# Shaping a nanobody against an XRE family regulator

The target was an XRE family transcriptional regulator from Nitrobacteraceae, or possibly one domain of it. Its binding site combined helical surfaces with a short stretch of strand and neighbouring loops.

Target sequence: MSAIWGTKTIDQWNNSSDTNRMVKKSQTSSEVWPSPRLIKAGRVLAGVDQATLASLAGITRQAVSVVETDSGEKMDPRRRKVLEAMQRTLEDEYGVEFFAASEDSGEGVRFRKSSKD

The binder was a 125-residue nanobody with three binding loops, CDR1 to CDR3, numbered here sequentially rather than by an antibody scheme.

Starting sequence: QVQLVESGGGSVQAGGSLRLSCAASGQTSRIRGYGWFRQAPGKEREGVAALIVKGGITYYADSVKGRFTVSLDNAKNTVYLQMNSLKPEDTALYYCAAPTNLRNDLLSEDYYDYWGQGTQVTVSA

Backbone model:
Amino acid sequence: MSAIWGTKTIDQWNNSSDTNRMVKKSQTSSEVWPSPRLIKAGRVLAGVDQATLASLAGITRQAVSVVETDSGEKMDPRRRKVLEAMQRTLEDEYGVEFFAASEDSGEGVRFRKSSKD
Amino acid sequence: QVQLVESGGGSVQAGGSLRLSCAASGQTSRIRGYGWFRQAPGKEREGVAALIVKGGITYYADSVKGRFTVSLDNAKNTVYLQMNSLKPEDTALYYCAAPTNLRNDLLSEDYYDYWGQGTQVTVSA
């Protein structure tokens, strides 16, 4: 069972009901989501090269390259932090949104629609 | 919303220098980057320089590399274009612009949502 939070869940998972989802995610999967492959798709969608993403994320280009080829299974903590930095940068600077699989569609990545408020 | 106001244009002889300013107001905390564009009479508007706020990453058109410098005073929400070694070919109406989100092609006007009204630069031979 995947614990699906999307980008807003990362910042909002302090809800006590989400504690059960955190436990289930930890118990049911060593896979990180969004996967390294999905994060790479986000970078390509945004049209940003590895060097620029690395600079904006405060990491090295080599770290980006290594993480983008990771399977996402049982990632060590340092690689997970690199992946999280990449995700945050794509979301915050490039307006990229990752969405998990649902009843009506598979997982994916898209540009976030502009808000007028 | 974001408003951009350019200033600092004027007339200068070839070889001279000018510094353009672009003051941003409104929801400036959402500005991830800035671009400078120019349009000479009878020509299409072209990207000149761009800056990504985070990290201070800059890009320049080949025609201005080494002569123009884009910079940002983030505390004043003001971006600058220092133009040195000016040539008559640099004569144009110069625009400041800001995108909603960054894209790879920061010298393309297609990704910029907010525009100033422009400031004229005239370089005499």

Nothing here was measured: every structure and outcome was computed. In each round, a script made swaps in the best design so far, called the reference, and only improvements were carried forward.

## CDR2 beside the target's Thr52 and Leu56

When round 1 applied Ile52Val/Tyr59Ile, predicted binding weakened. Both original CDR2 residues had grazed the target's Thr52, and Ile52 also brushed its Leu56 and Tyr94. The variant could not be placed reliably on the target. Smaller side chains may have supported the loop less well, but such light contacts explained little.

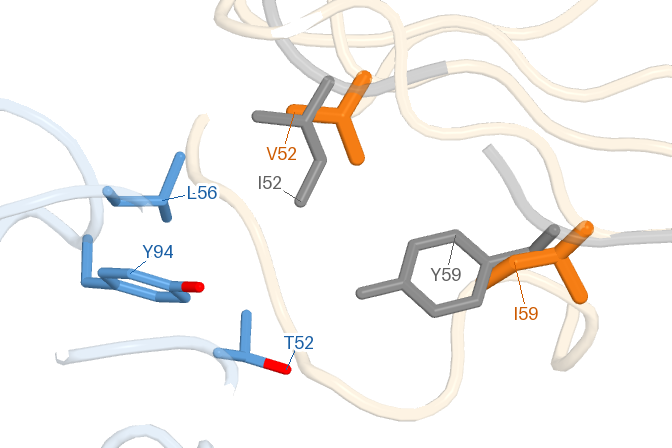
Ile52Val/Tyr59Ile near target Thr52, Leu56 and Tyr94, with old side chains gray, new ones orange and target residues blue. Here and below, any dashes link polar atoms that lie close in one sampled model; the text counts only contacts that most of the models share.

## The loops around the target's Glu93 and Tyr94

In round 2, Asn101Asp/Arg103Lys produced looser modelled binding than the reference. In CDR3, Asn101 had rested on the target's Tyr94, while Arg103 hydrogen-bonded to that residue's backbone and lay against target Phe111. No dependable complex emerged. Lysine preserved the positive charge, so arginine's flat, branched tip may have mattered, or the new aspartate may have been unwelcome.

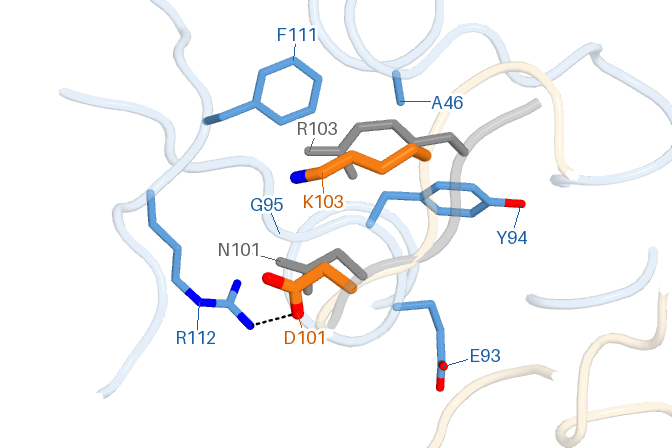
Asn101Asp/Arg103Lys beside target Tyr94, Gly95 and Phe111.

Our calculations indicated that round 3's Asn101Thr/Arg103Val disfavored complex formation. The binder's position became uncertain. Valine, short and unable to hydrogen-bond through its side chain, could not have reproduced arginine's link to the target's Tyr94 backbone.

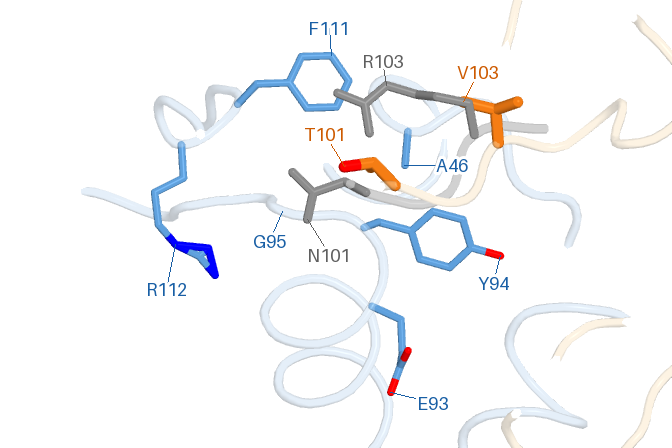
Asn101Thr/Arg103Val near target Glu93, Tyr94 and Phe111.

I'd call Lys54Asn/Arg103Trp, in round 4, a predicted loser for binding. Lys54 in CDR2 had leaned on the target's Leu56 and hydrogen-bonded to its backbone. Asparagine may have been too short for that job, and tryptophan too bulky for arginine's place, though no trustworthy arrangement emerged to check either idea.

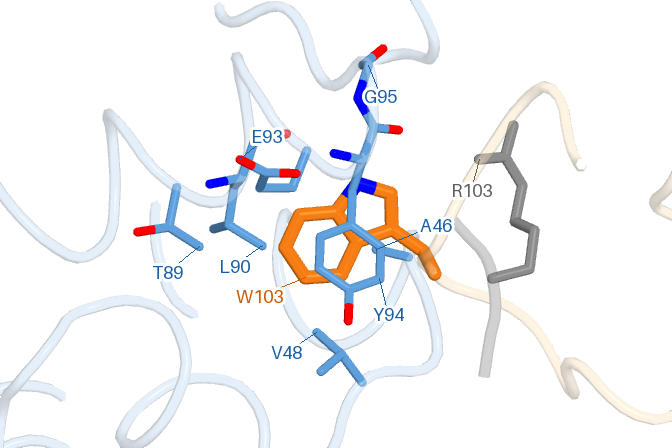
Arg103Trp, laid onto the reference's pose, near target Ala46, Glu93 and Tyr94.

For binding to the target, round 5's Arg32His/Leu102Gly was predicted to be detrimental. Arg32 in CDR1 had formed a salt bridge with target Glu93 and a hydrogen bond to the backbone of target Asp92. The binder's Leu102 had nestled against Glu93 and Tyr94, bonding backbone to backbone with the former. The variant found no clear seat, plausibly because histidine is shorter and mostly uncharged, while glycine offers no side chain to pack.

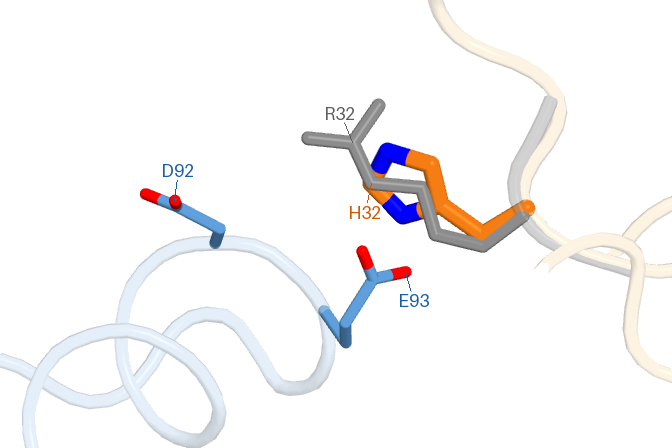
Arg32His, laid onto the reference's pose, beside target Asp92 and Glu93.

Round 6 tried Ile57Ser/Leu102Phe, and the computed verdict was destabilizing for binding. Ile57 in CDR2 had made a hydrophobic contact with the target's Leu56. Small, polar serine probably suited that surface poorly, and phenylalanine may have crowded leucine's space by target Tyr94. The variant's own contacts remained unresolved.

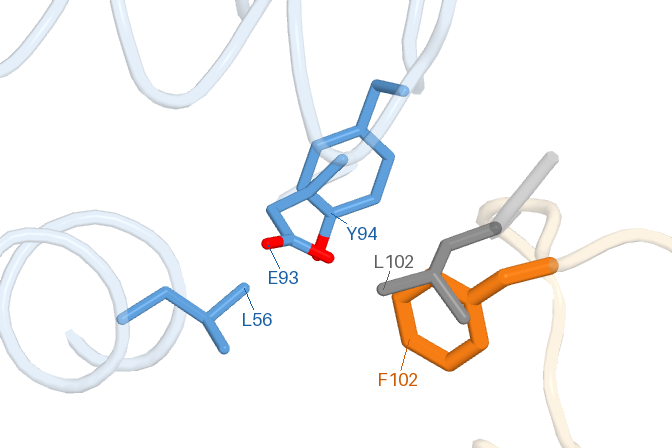
Leu102Phe among target Leu56, Glu93 and Tyr94.

When round 7 applied Gln27Tyr/Arg103Ile, the modelled grip weakened. Gln27 in CDR1 had only skimmed the target's Asp117. No convincing complex formed, and the likelier cause was the loss of arginine's bond to the target's Tyr94 backbone, although the swaps were not tested separately.

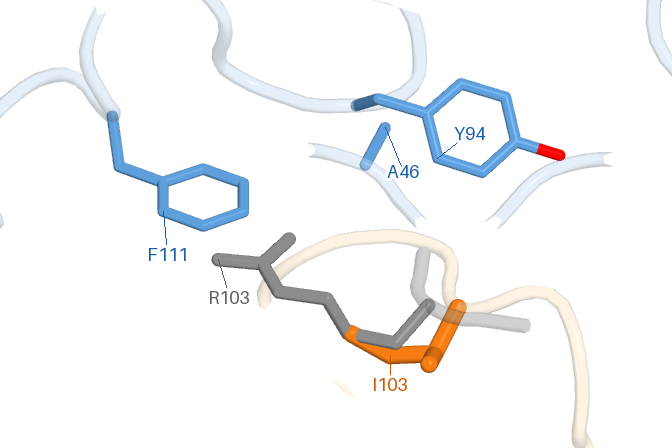
Arg103Ile near target Ala46, Tyr94 and Phe111.

## The target's surface from Ala46 to Leu56

In round 8, Gly55Ala/Asn104Pro produced tighter predicted binding than the reference. Gly55 in CDR2 had made no lasting contact, whereas alanine's methyl group reached the target's Leu56. In CDR3, Asn104 had touched target Gly47, and proline covered Ala46 as well. Added nonpolar contact, perhaps with a stiffer loop, could explain the gain. Both swaps entered the reference.

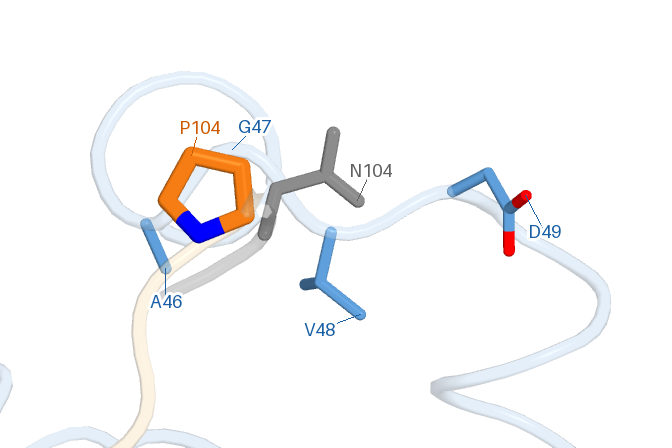
Asn104Pro beside target Ala46, Gly47, Val48 and Asp49.

Our calculations indicated that round 9's Ile57Trp/Leu102Asn strongly disfavored complex formation. The binder no longer had a credible placement. Tryptophan may have been too large beside the target's Leu56, while polar asparagine was probably a poor substitute for leucine against target Tyr94.

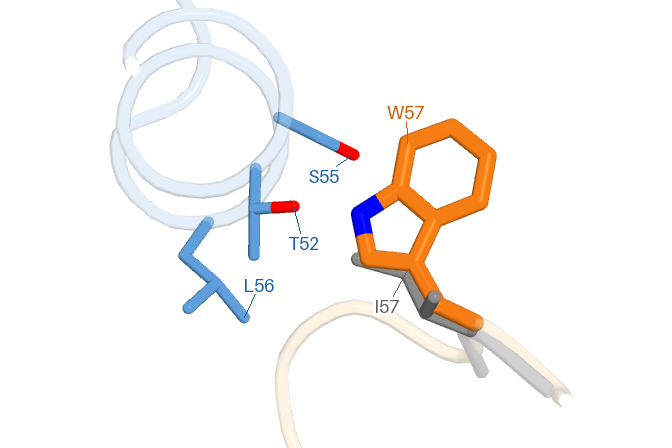
Ile57Trp, laid onto the reference's pose, near target Thr52, Ser55 and Leu56.

## CDR3 between the target's Tyr94 and its tail

I'd call round 10's Thr100Leu/Asn101Tyr a predicted winner for binding, and it became the reference. Tyrosine kept asparagine's contact with target Tyr94, extended onto Gly95 and hydrogen-bonded to the target's Arg112. Leu100 just brushed target Ser114, where threonine had made no steady contact. A broad ring with a polar tip seemed to suit this spot, and the pair came out ahead even though the binder's Arg32 lost its salt bridge to target Glu93.

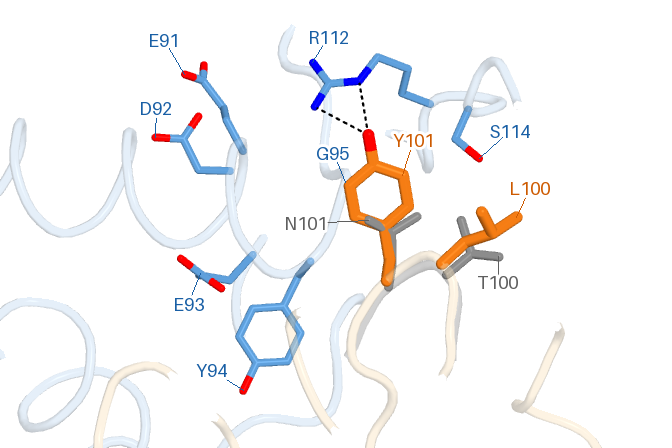
Thr100Leu/Asn101Tyr near target Tyr94, Gly95, Arg112 and Ser114.

For predicted binding, Leu100Thr/Tyr101Leu in round 11 was detrimental. Position 100 grazed the target's Ser114 either way. Leu101 lay against target Gly95 and Ser114 but gave up tyrosine's contacts with Tyr94 and Arg112. The binder's Arg32 and Lys54 both gained salt bridges to target Glu93, which apparently did not compensate.

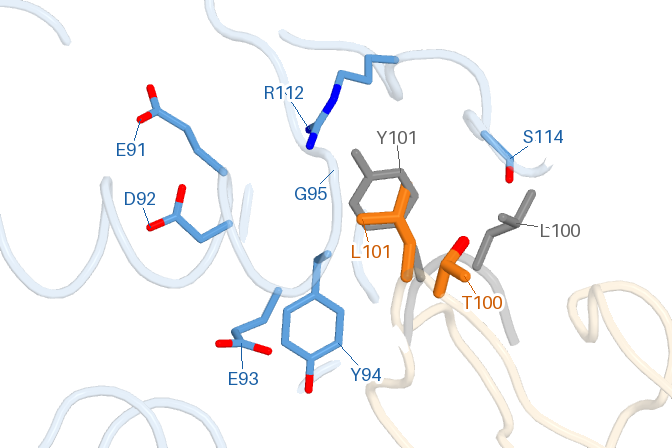
Leu100Thr/Tyr101Leu near target Tyr94, Gly95, Arg112 and Ser114.

Round 12 tried Ile52Tyr/Tyr101Met, and the computed verdict was severely destabilizing for binding. Methionine lacked the ring and hydroxyl that tyrosine had offered the target's Tyr94 and Arg112. Meanwhile, a tyrosine at binder position 52 may have crowded CDR2, where isoleucine had lightly touched target Thr52 and Leu56. The structure was too uncertain to tell.

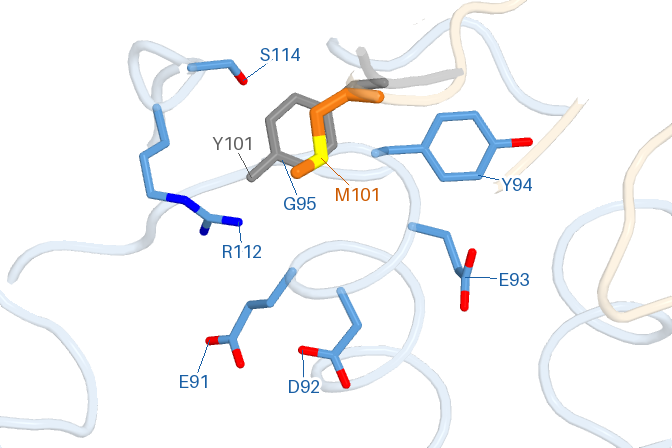
Tyr101Met beside target Tyr94, Gly95 and Arg112.

When round 13 applied Leu102Tyr/Pro104His, predicted binding weakened sharply. Larger aromatic rings replaced the leucine against target Glu93 and Tyr94 and the proline against target Ala46 and Gly47. No reliable fit emerged, suggesting that at least one of these places had little spare room.

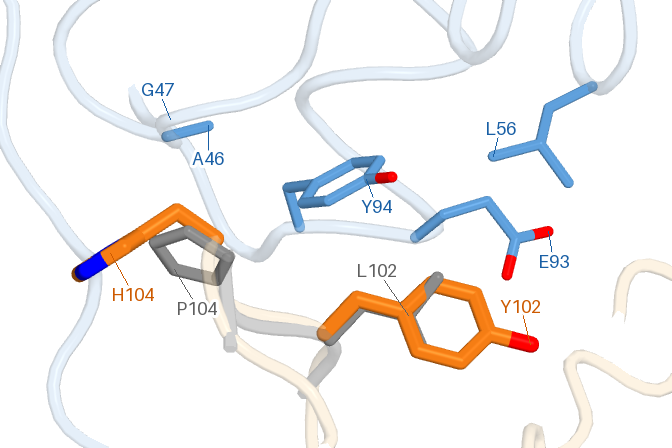
Leu102Tyr/Pro104His near target Ala46, Gly47, Glu93 and Tyr94.

In round 14, Pro99Ile/Leu100Glu produced tighter modelled binding than the reference and was carried forward. Where leucine had only skimmed the target's Ser114, glutamate settled against Ser114 and Ser115, hydrogen-bonding to the latter's backbone and side chain. A carboxylate plausibly suited this polar tail better. Binder position 99 made no steady contact before or after, though removing proline may have let the loop adjust. In CDR2, Ala55 slipped off target Leu56 while Ile57 rested on it, and Lys54 gained contact with target Glu93.

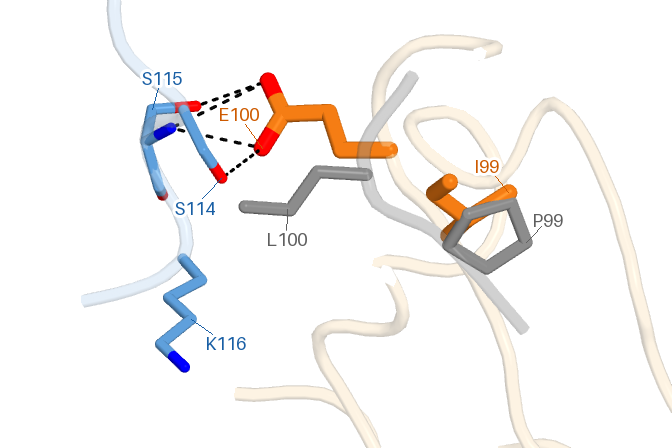
Pro99Ile/Leu100Glu beside target Ser114, Ser115 and Lys116.

## The centre of the interface and its flanks

Our calculations indicated that round 15's Arg30Ile/Arg103Glu heavily disfavored complex formation. Arg30 in CDR1 had touched and hydrogen-bonded to the target's Ser115, and isoleucine did neither. Glu103 merely grazed target Tyr94 and left Phe111, as might be expected of a shorter side chain unable to donate a hydrogen bond to a backbone carbonyl. The binder's Glu100 also lost much of its hold on the tail, although its Asp113 gained a salt bridge to target Lys116.

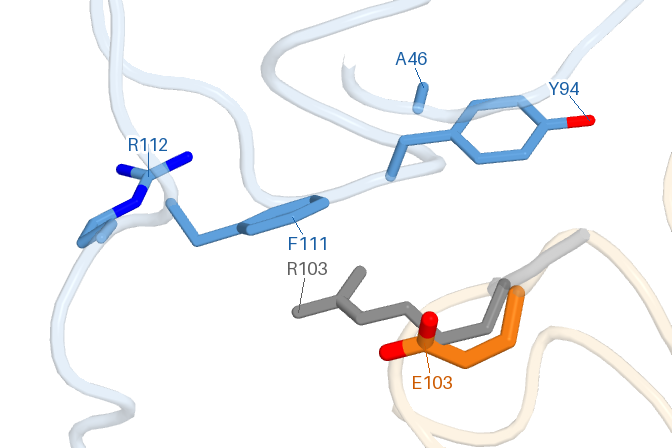
Arg103Glu near target Ala46, Tyr94, Phe111 and Arg112.

I'd call Ile57Leu/Arg103Tyr, in round 16, a predicted loser by a wide margin. Leu57 contacted the target's Thr52 and Ser55 instead of Leu56, and Tyr103 found no lasting partner. The binder's Glu100 lost its hydrogen bonds to target Ser115, while the salt bridge to target Lys116 appeared again. Together with the previous round, this suggested that Arg103 helped position the rest of CDR3.

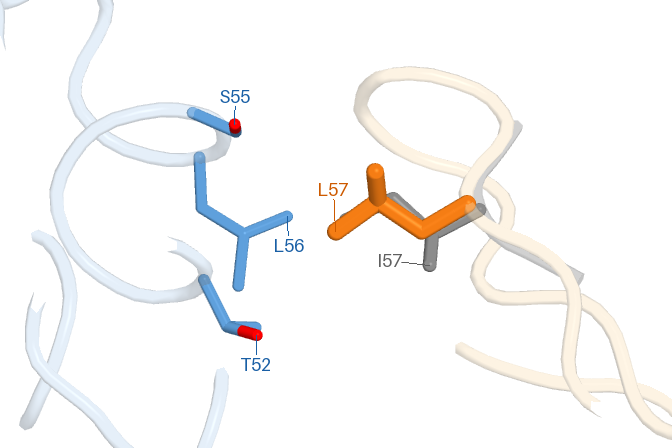
Ile57Leu beside target Thr52, Ser55 and Leu56.

For binding to the target, round 17's Leu102Met/Pro104Thr was predicted to be highly detrimental. Methionine kept leucine's contacts, including the backbone bond with target Glu93. Threonine traded proline's packing against target Ala46 and Gly47 for a hydrogen bond to the Ala46 backbone. Losing proline's fit or rigidity may have contributed, but the contacts alone did not explain so large a drop.

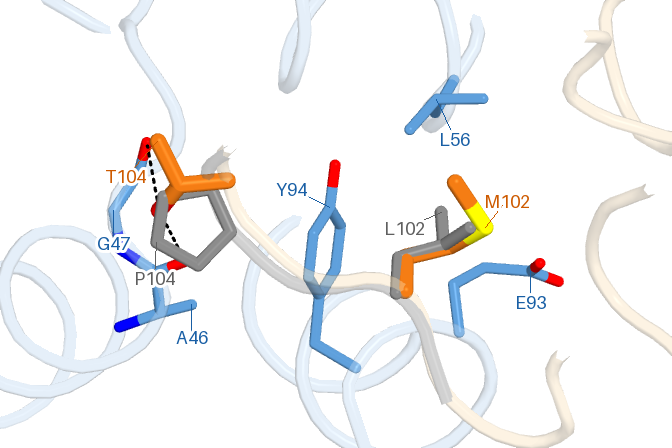
Leu102Met/Pro104Thr near target Ala46, Gly47, Glu93 and Tyr94.

## The interface as a whole

The best design came from round 14 and differed from the start by Gly55Ala/Pro99Ile/Thr100Glu/Asn101Tyr/Asn104Pro. Its predicted binding was far better than the starting nanobody's, with moderate confidence in the modelled interface.

Final sequence: QVQLVESGGGSVQAGGSLRLSCAASGQTSRIRGYGWFRQAPGKEREGVAALIVKAGITYYADSVKGRFTVSLDNAKNTVYLQMNSLKPEDTALYYCAAIEYLRPDLLSEDYYDYWGQGTQVTVSA

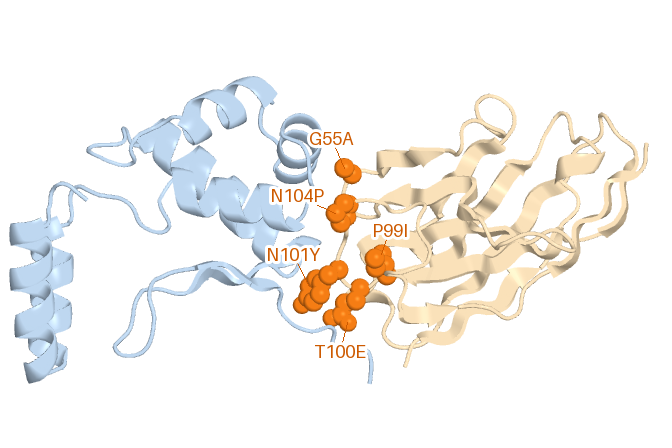
The final complex, with the target pale blue, the binder pale orange and side chains that differ from the start as orange spheres.

The predictions favored a binder built around CDR3 positions 100 to 104. That meant a hydrogen-bonding glutamate at 100 for the target's Ser114 and Ser115, and tyrosine at 101 against target Tyr94, Gly95 and Ser114. The tyrosine's bond to target Arg112 was absent from the final model, so packing seemed its more durable role. They also favored leucine at 102 against target Glu93 and Tyr94, arginine at 103 reaching the target's Tyr94 backbone and Phe111, and compact proline at 104 over target Ala46 and Gly47.

Around that core, the preferred binder kept Arg30 by the target's Ser115, Arg32 by its Asp92 and Glu93, and Lys54 and Ile57 on its Leu56. Because swaps always came in pairs, these preferences remained inferences. The predictions argued most consistently against replacing the binder's Leu102 or Arg103, even with similar residues, and against accepting new salt bridges at the cost of CDR3's packing and hydrogen bonds.